Client: The target is a Bacillaceae acyl carrier protein: MDKTDLRDKVIEKVNEVLYEKVSREDSTNLLKRGLDSISFIRIIVLLEDELEIEIEDDDILLENFNSVDTICNLISKYIVDE

The starting nanobody, numbered sequentially along its chain, is: QVQLQESGGGLVQAGGSLRLSCAASGNTYDLGAMGWYRQAPGKEREFVAAISYRGQTKYADSVKGRFTISRDNAKNTVYLQMNSLKPEDTAVYYCASNFREYWGQGTQVTVSS

Predicted complex (target, then binder):
């Protein structure tokens, strides 16, 4: 899996949860699109399941989920790729 | 831009041990998973071991129980402890980072019978 594939998967899971959708070109300000303390946990669960990772509690901060790129940077800490 | 530098390779008798190091420098702020790959003459490069920033590990079946990957995030360095070495482990060992975007130049490991 490369970085583009990761980014597309993150967009997909964000769009499963948030009413106001993101795109490859417009993927910032998730708080403005309805991200809150409940929906960001839903995004975490979807990403953990899709990517087969377990995100540590100290990374589970709403501020880390305000854009697709910041989510990708966070997820990169947990991906072990062959 | 990240630069990776391997060290610790050499010649060792079968049954012996070596410890490889891979130091990362440059823009290491977003340094993620790091891993080891190897290439023997006439063969394709193959996965050996990888470790996530958080310490989750994966190993190729051929090295499980003999090799241990670890990392020191304060030093931006990953290690491969290679025990019970076999002639079949002879290869150039490469360090890679960030979805294999960055590669080191490799270090030779030669295991004599």
């Amino acid at each position: 899996m490369d970085k583009t594939d990761l980014r597309d998967k993150v967009i997909e899971k964000v769009n499963e949860v948030l009413y106001e959708k993101v795109s490859r070109e417009d993927s910032t300000n998730l708080l403005k699109r309805g991200l809150d303390s409940i929906s960001f946990i839903r995004i975490i669960v979807l990403l953990e399941d899709e990517l087969e990772i377990e995100i540590e509690d100290d990374d589970i901060l709403l501020e880390n989920f305000n854009s697709v790129d910041t989510i990708c940077n966070l997820i990169s800490k947990y991906i072990v790729d062959e | 831009q990240v630069q990776l530098q391997e060290s610790g390779g050499g010649l060792v008798q079968a049954g012996g041990s070596l410890r490889l190091s891979c130091a990362a420098s440059g823009n290491t702020y977003d340094l993620g998973a790091m891993g080891w790959y190897r290439q023997a003459p006439g063969k394709e490069r193959e996965f050996v071991a990888a470790i996530s920033y958080r310490g989750q590990t994966k190993y190729a079946d051929s090295v499980k129980g003999r090799f241990t990957i670890s990392r020191d995030n304060a030093k931006n360095t990953v290690y491969l402890q290679m025990n019970s070495l076999k002639p079949e482990d002879t290869a150039v060992y490469y360090c890679a980072s960030n979805f294999r975007e960055y590669w080191g130049q490799g270090t030779q490991v030669t295991v004599s019978s």

All structures and binding outcomes here come from prediction, not measurement.

Is the nanobody's S52→I + K58→E variant predicted to bind weaker or stronger than the starting design?

Consultant: Much weaker, most likely. In CDR2, S52 rests against target Y78, and K58 against target V80 and E82. The variant has no reliable pose. Glutamate might repel E82, or isoleucine crowd Y78, but the two effects cannot be separated.

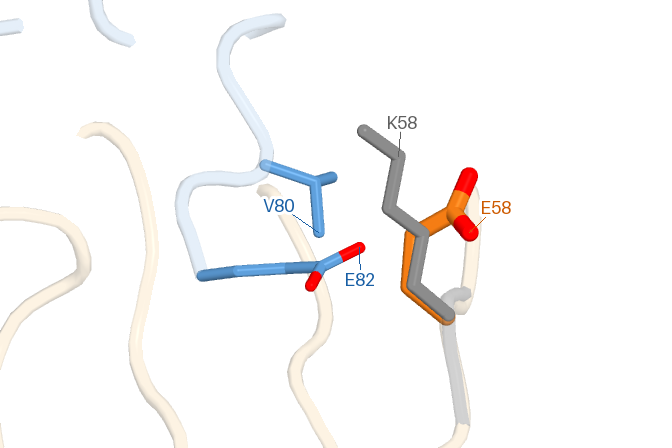
K58→E overlaid on the earlier pose near V80 and E82, with the old side chain gray, the new one orange and target residues blue. In every panel, a dashed line is a polar contact in that particular model; the text follows the consensus of the predictions, so the two can differ.

Client: True or false: K58→P + F99→Y strengthens predicted binding.

Consultant: False; predicted binding falls sharply, again without a dependable pose. F99, in CDR3, normally nestles among target M1, K3, L6, S76 and I79. A hydroxyl may suit that partly greasy site poorly, or proline may distort the binder's strand at 58.

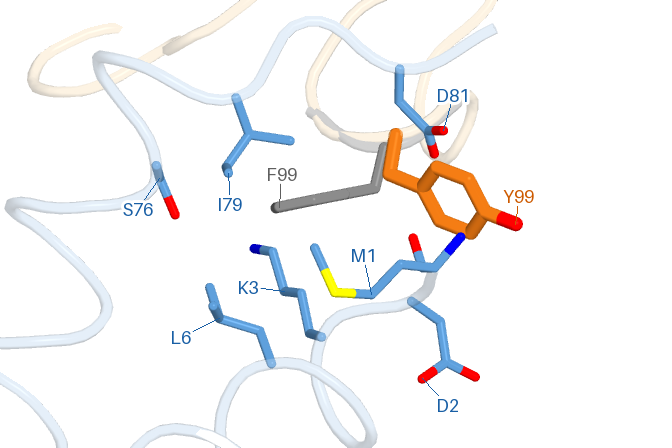
F99→Y overlaid on the earlier pose among target M1, K3, L6, S76 and I79.

Client: What would you expect R54→V to do to binding?

Consultant: Probably strengthen it. This CDR2 arginine touches target E56 and Y78 and forms salt bridges with D58 and D59, but sits near the target's positive K77. Valine gives up the bridges, packs against K77 and Y78, and makes a backbone hydrogen bond with K77. A closer fit without charge repulsion seems to outweigh the loss. This becomes the template, the best design so far, on which the next swap is made.

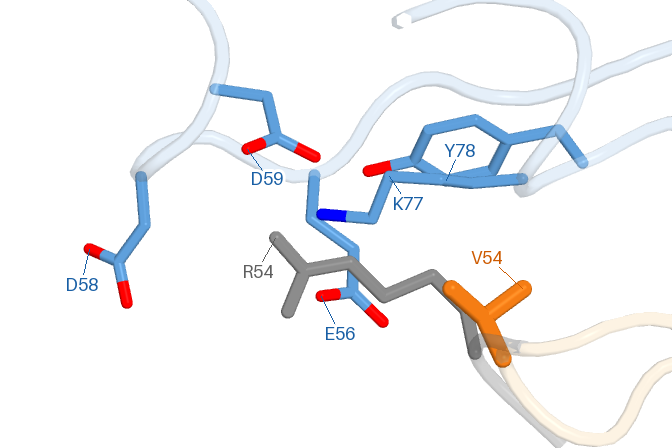
R54→V with target E56, D58, D59, K77 and Y78.

Client: Would G32→Y be expected to bind weaker or stronger than the template?

Consultant: Stronger, most likely. The CDR1 glycine only grazes target S76, whereas tyrosine lies against both S76 and K77, plausibly filling empty space along that helix. Binder Y29 also picks up target N73. The swap joins the template.

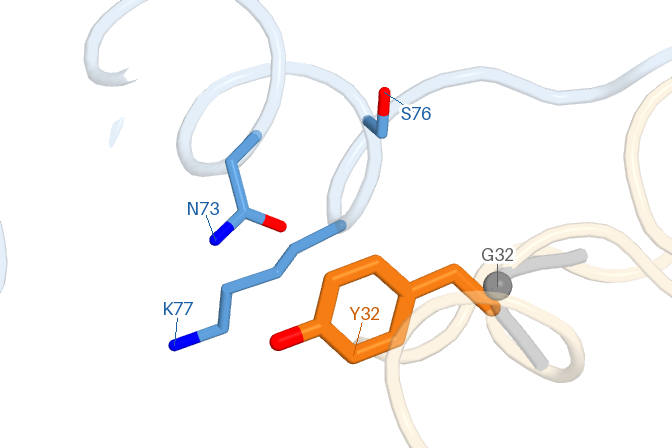
G32→Y with target N73, S76 and K77.

Client: True or false: D30→F improves modelled binding.

Consultant: False; binding is predicted to weaken. D30, in CDR1, just brushes target K3, and phenylalanine finds no lasting partner. Binder Y29 loses target N73, and binder F99 loses target D81. An acid may simply be the better neighbor for that lysine.

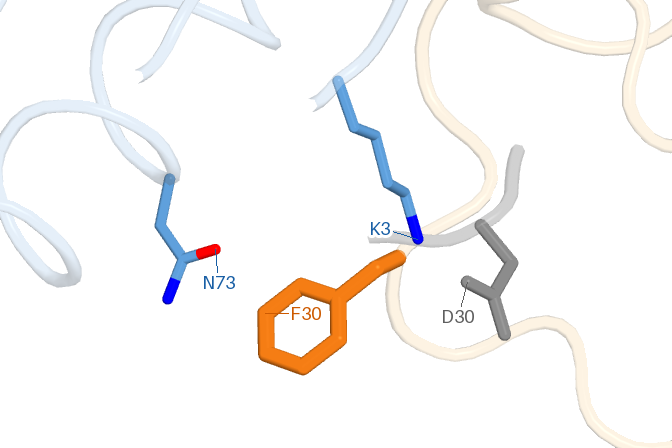
D30→F with target K3 and N73.

Client: What do you expect from A33→G + R100→L?

Consultant: Weaker binding is predicted. CDR1 position 33 hardly reaches target I79 either way. In CDR3, R100 forms a salt bridge with target D81 and a hydrogen bond to the E82 backbone, while leucine merely leans on D81. Lost charge pairing is a plausible cause, though glycine's flexibility could contribute.

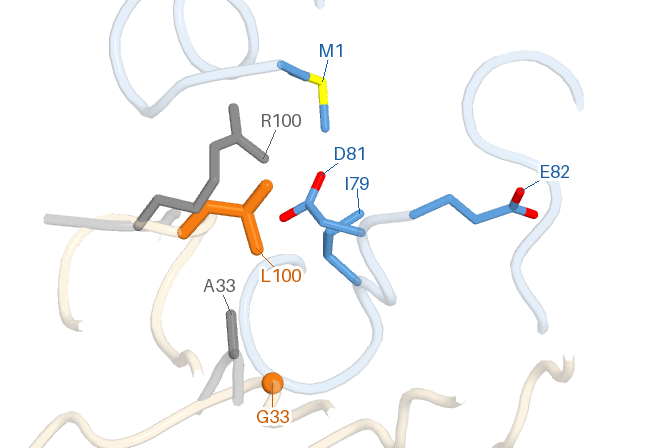
A33→G + R100→L with target I79, D81 and E82.

Client: Is Y29→R predicted to bind weaker or stronger?

Consultant: Weaker, most likely. The CDR1 tyrosine sits against target K3 and N73. Arginine holds no steady contact, perhaps being repelled by K3, and binder F99 slips away from target I79 and D81.

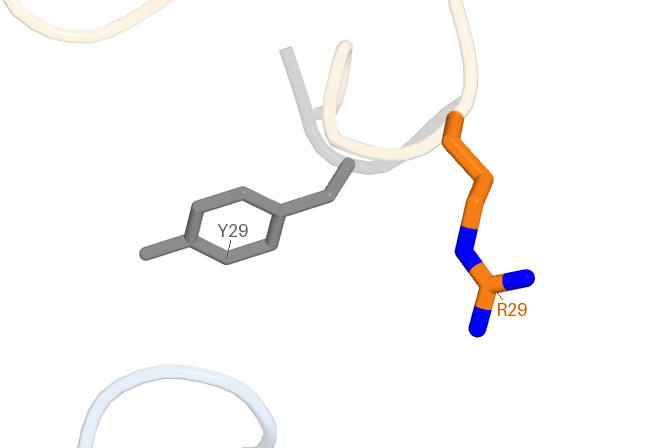
Y29→R, with the old binder overlaid on the new pose and no target residue near enough to draw.

Client: True or false: Y53→I strengthens computed binding.

Consultant: False; modelled binding gets weaker. Isoleucine still touches target K77, but this CDR2 position and neighboring V54 both lose their backbone hydrogen bonds to it. The tyrosine ring may help seat the loop against the lysine.

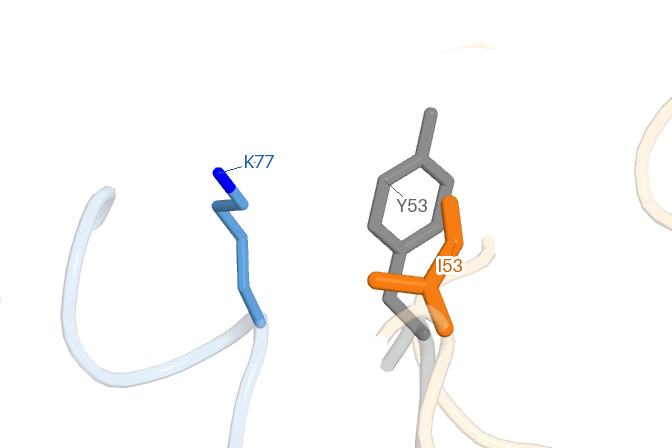
Y53→I with target K77.

Client: What should A33→P do?

Consultant: It is expected to strengthen binding. Alanine skims target I79, and proline only skims S76, I79 and D81. Binder F99 gains target S76, but binder V54 stops packing on target K77 and binder E101 loses its salt bridge to target K3. These contacts don't explain the gain; proline may stiffen the end of CDR1. It goes into the template.

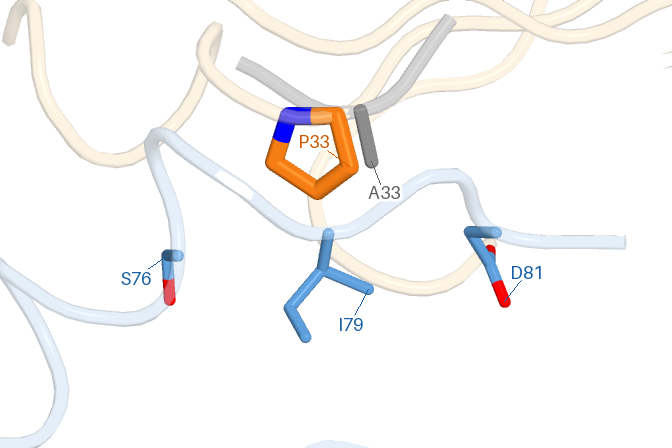
A33→P with target S76, I79 and D81.

Client: Would V54→A be expected to bind weaker or stronger?

Consultant: Weaker, most likely. Alanine keeps both the backbone hydrogen bond with target K77 and the contact with Y78, so there is no obvious break. Valine may fill the space better, without arginine's length and charge.

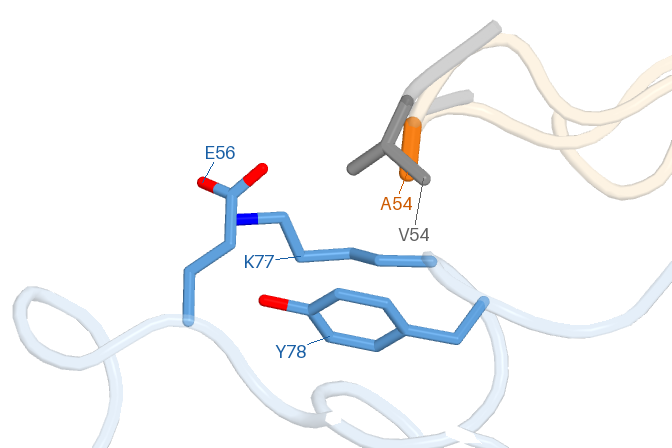
V54→A with target E56, K77 and Y78.

Client: True or false: F99→E improves modelled binding.

Consultant: False; predicted binding drops steeply. Phenylalanine now touches target D2, K3, L6, S76, I79 and D81. Glutamate keeps only D2 and a hydrogen bond to the K3 backbone, and binder Y37 and R100 lose their bonds to target D81. A negative charge flanked by acids is presumably a poor substitute for a ring against L6 and I79.

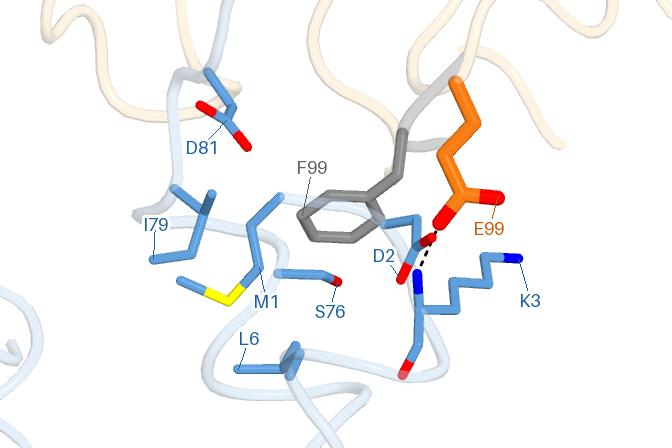
F99→E with target D2, K3, L6, S76, I79 and D81.

Client: What would you expect of Y53→D?

Consultant: Far weaker binding is predicted. Aspartate retains the packing and backbone hydrogen bond with target K77, so the contacts don't account for it. Together with the isoleucine result, this suggests that the broad ring matters more than a charge opposite to the lysine's.

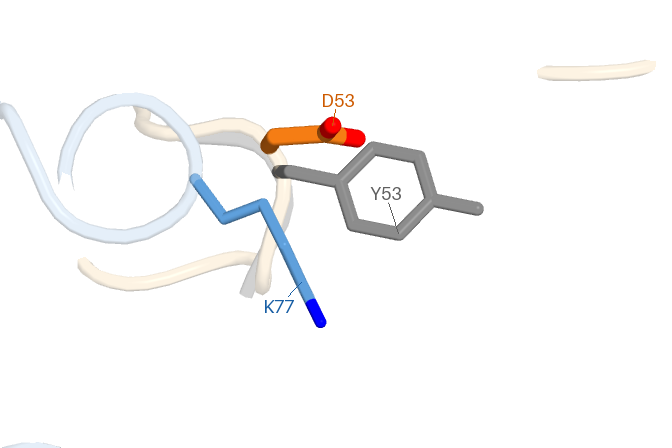
Y53→D with target K77.

Client: Is K58→V predicted to bind weaker or stronger?

Consultant: Much weaker, most likely. In the template, K58 lies along target E82 and forms a salt bridge with it. Valine touches V80 instead, and the binder's framework Y37 loses its hydrogen bond to the target's D81 backbone. New contacts elsewhere don't compensate, which suggests the lysine helps anchor the target's acidic tail.

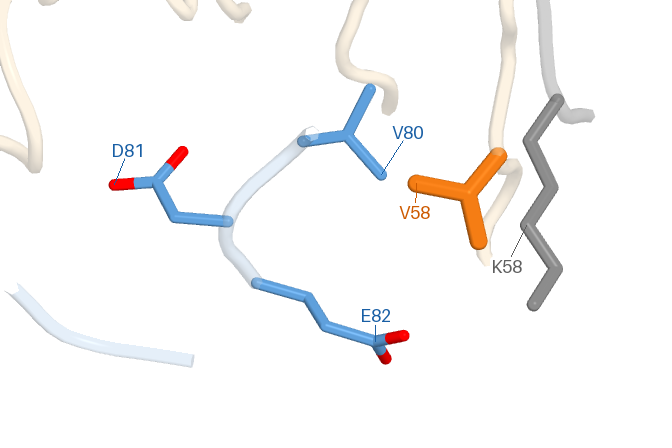
K58→V with target V80, D81 and E82.

Client: True or false: F99→N + R100→Y strengthens computed binding.

Consultant: False; binding is predicted to be far weaker, with no trustworthy pose. The pair removes the ring that meets target L6 and I79, along with the arginine that pairs with target D81 and bonds to the M1 backbone. Either loss could matter.

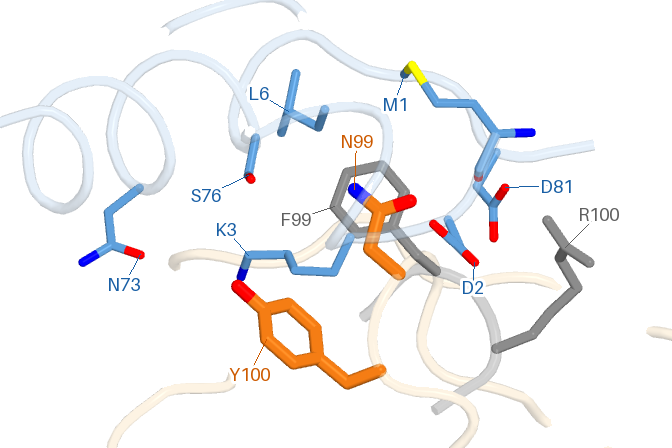
F99→N + R100→Y overlaid on the earlier pose near target M1, K3, L6, S76 and D81.

Client: What do you expect S52→A + N98→G to do?

Consultant: The pair is predicted to strengthen binding. Alanine keeps serine's contact with target Y78 and adds V80, a fitting neighbor for a methyl group. In CDR3, glycine gives up asparagine's hydrogen bond to target K3, but binder D30 and E101 both gain salt bridges to that lysine, possibly because there is more room. Neither swap can be credited alone, and both enter the template.

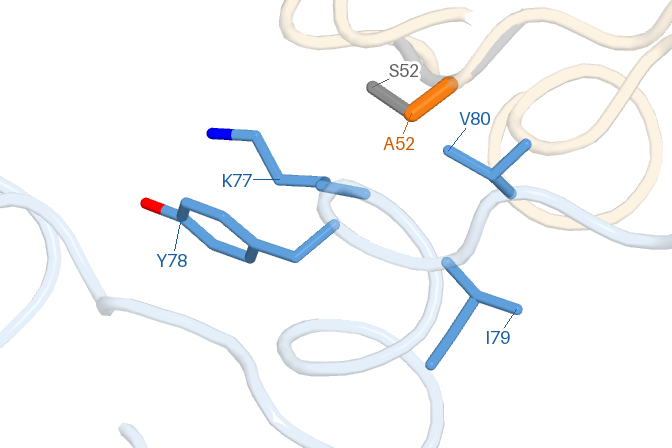
S52→A with target K77, Y78, I79 and V80.

Client: Would I51→Y be expected to bind weaker or stronger?

Consultant: Much weaker, most likely. The CDR2 isoleucine has only marginal contact with target I79 and V80, and tyrosine only with I79. Binder Y32 loses target K77 and binder F99 loses target D81, while other contacts appear. That hardly explains so large a drop; the bigger ring may disturb the nanobody's own packing.

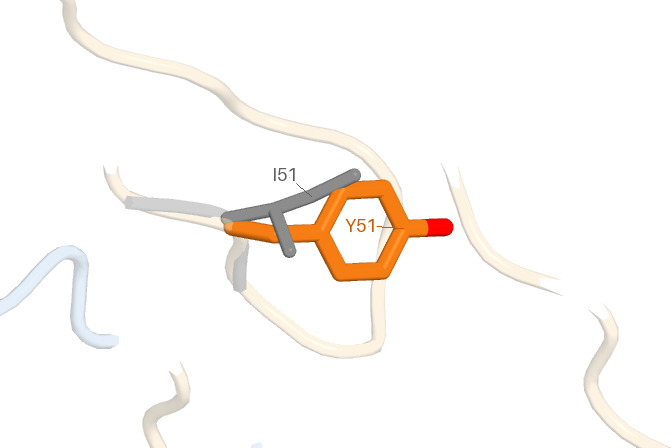
I51→Y, with no target residue close enough to draw.

Client: Which design is best overall?

Consultant: The one carrying G32→Y + A33→P + S52→A + R54→V + N98→G. It is predicted to bind far better than the start, with a confidently modelled interface. Its sequence is: QVQLQESGGGLVQAGGSLRLSCAASGNTYDLYPMGWYRQAPGKEREFVAAIAYVGQTKYADSVKGRFTISRDNAKNTVYLQMNSLKPEDTAVYYCASGFREYWGQGTQVTVSS

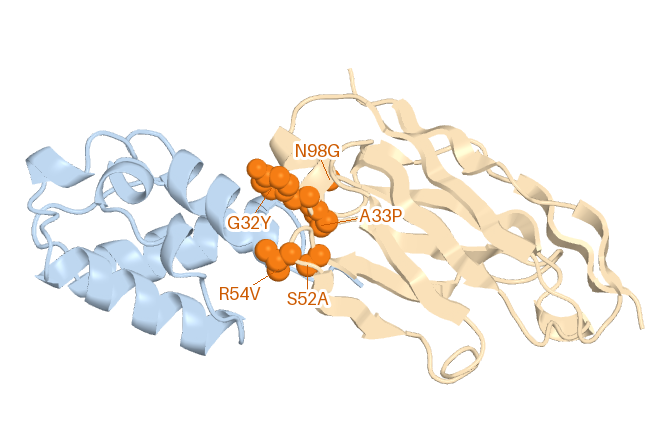
The whole final complex, target pale blue and binder pale orange, with side chains that differ from the start as orange spheres.

Client: What does this target want from a binder?

Consultant: The predictions favor a hydrophobic ring, the binder's F99, against target L6 and I79 where the two ends of the chain meet. Along the target helix bearing N73, S76, K77 and Y78, they favor tyrosines at binder 29, 32 and 53, with valine at 54 and backbone hydrogen bonds to K77.

They also favor matched charges: binder K58 and R100 for the target's D81 and E82, and binder D30 and E101 for target K3. Framework Y37 and F47 support the hold on that acidic tail. Proline suits binder 33, and small residues at 52 and 98 do well as a pair.

They argue against an acid at binder 53 or 99, arginine at 29 or 54, a bulky ring at 30 or 51, shrinking 54 to alanine, and giving up the lysine at 58.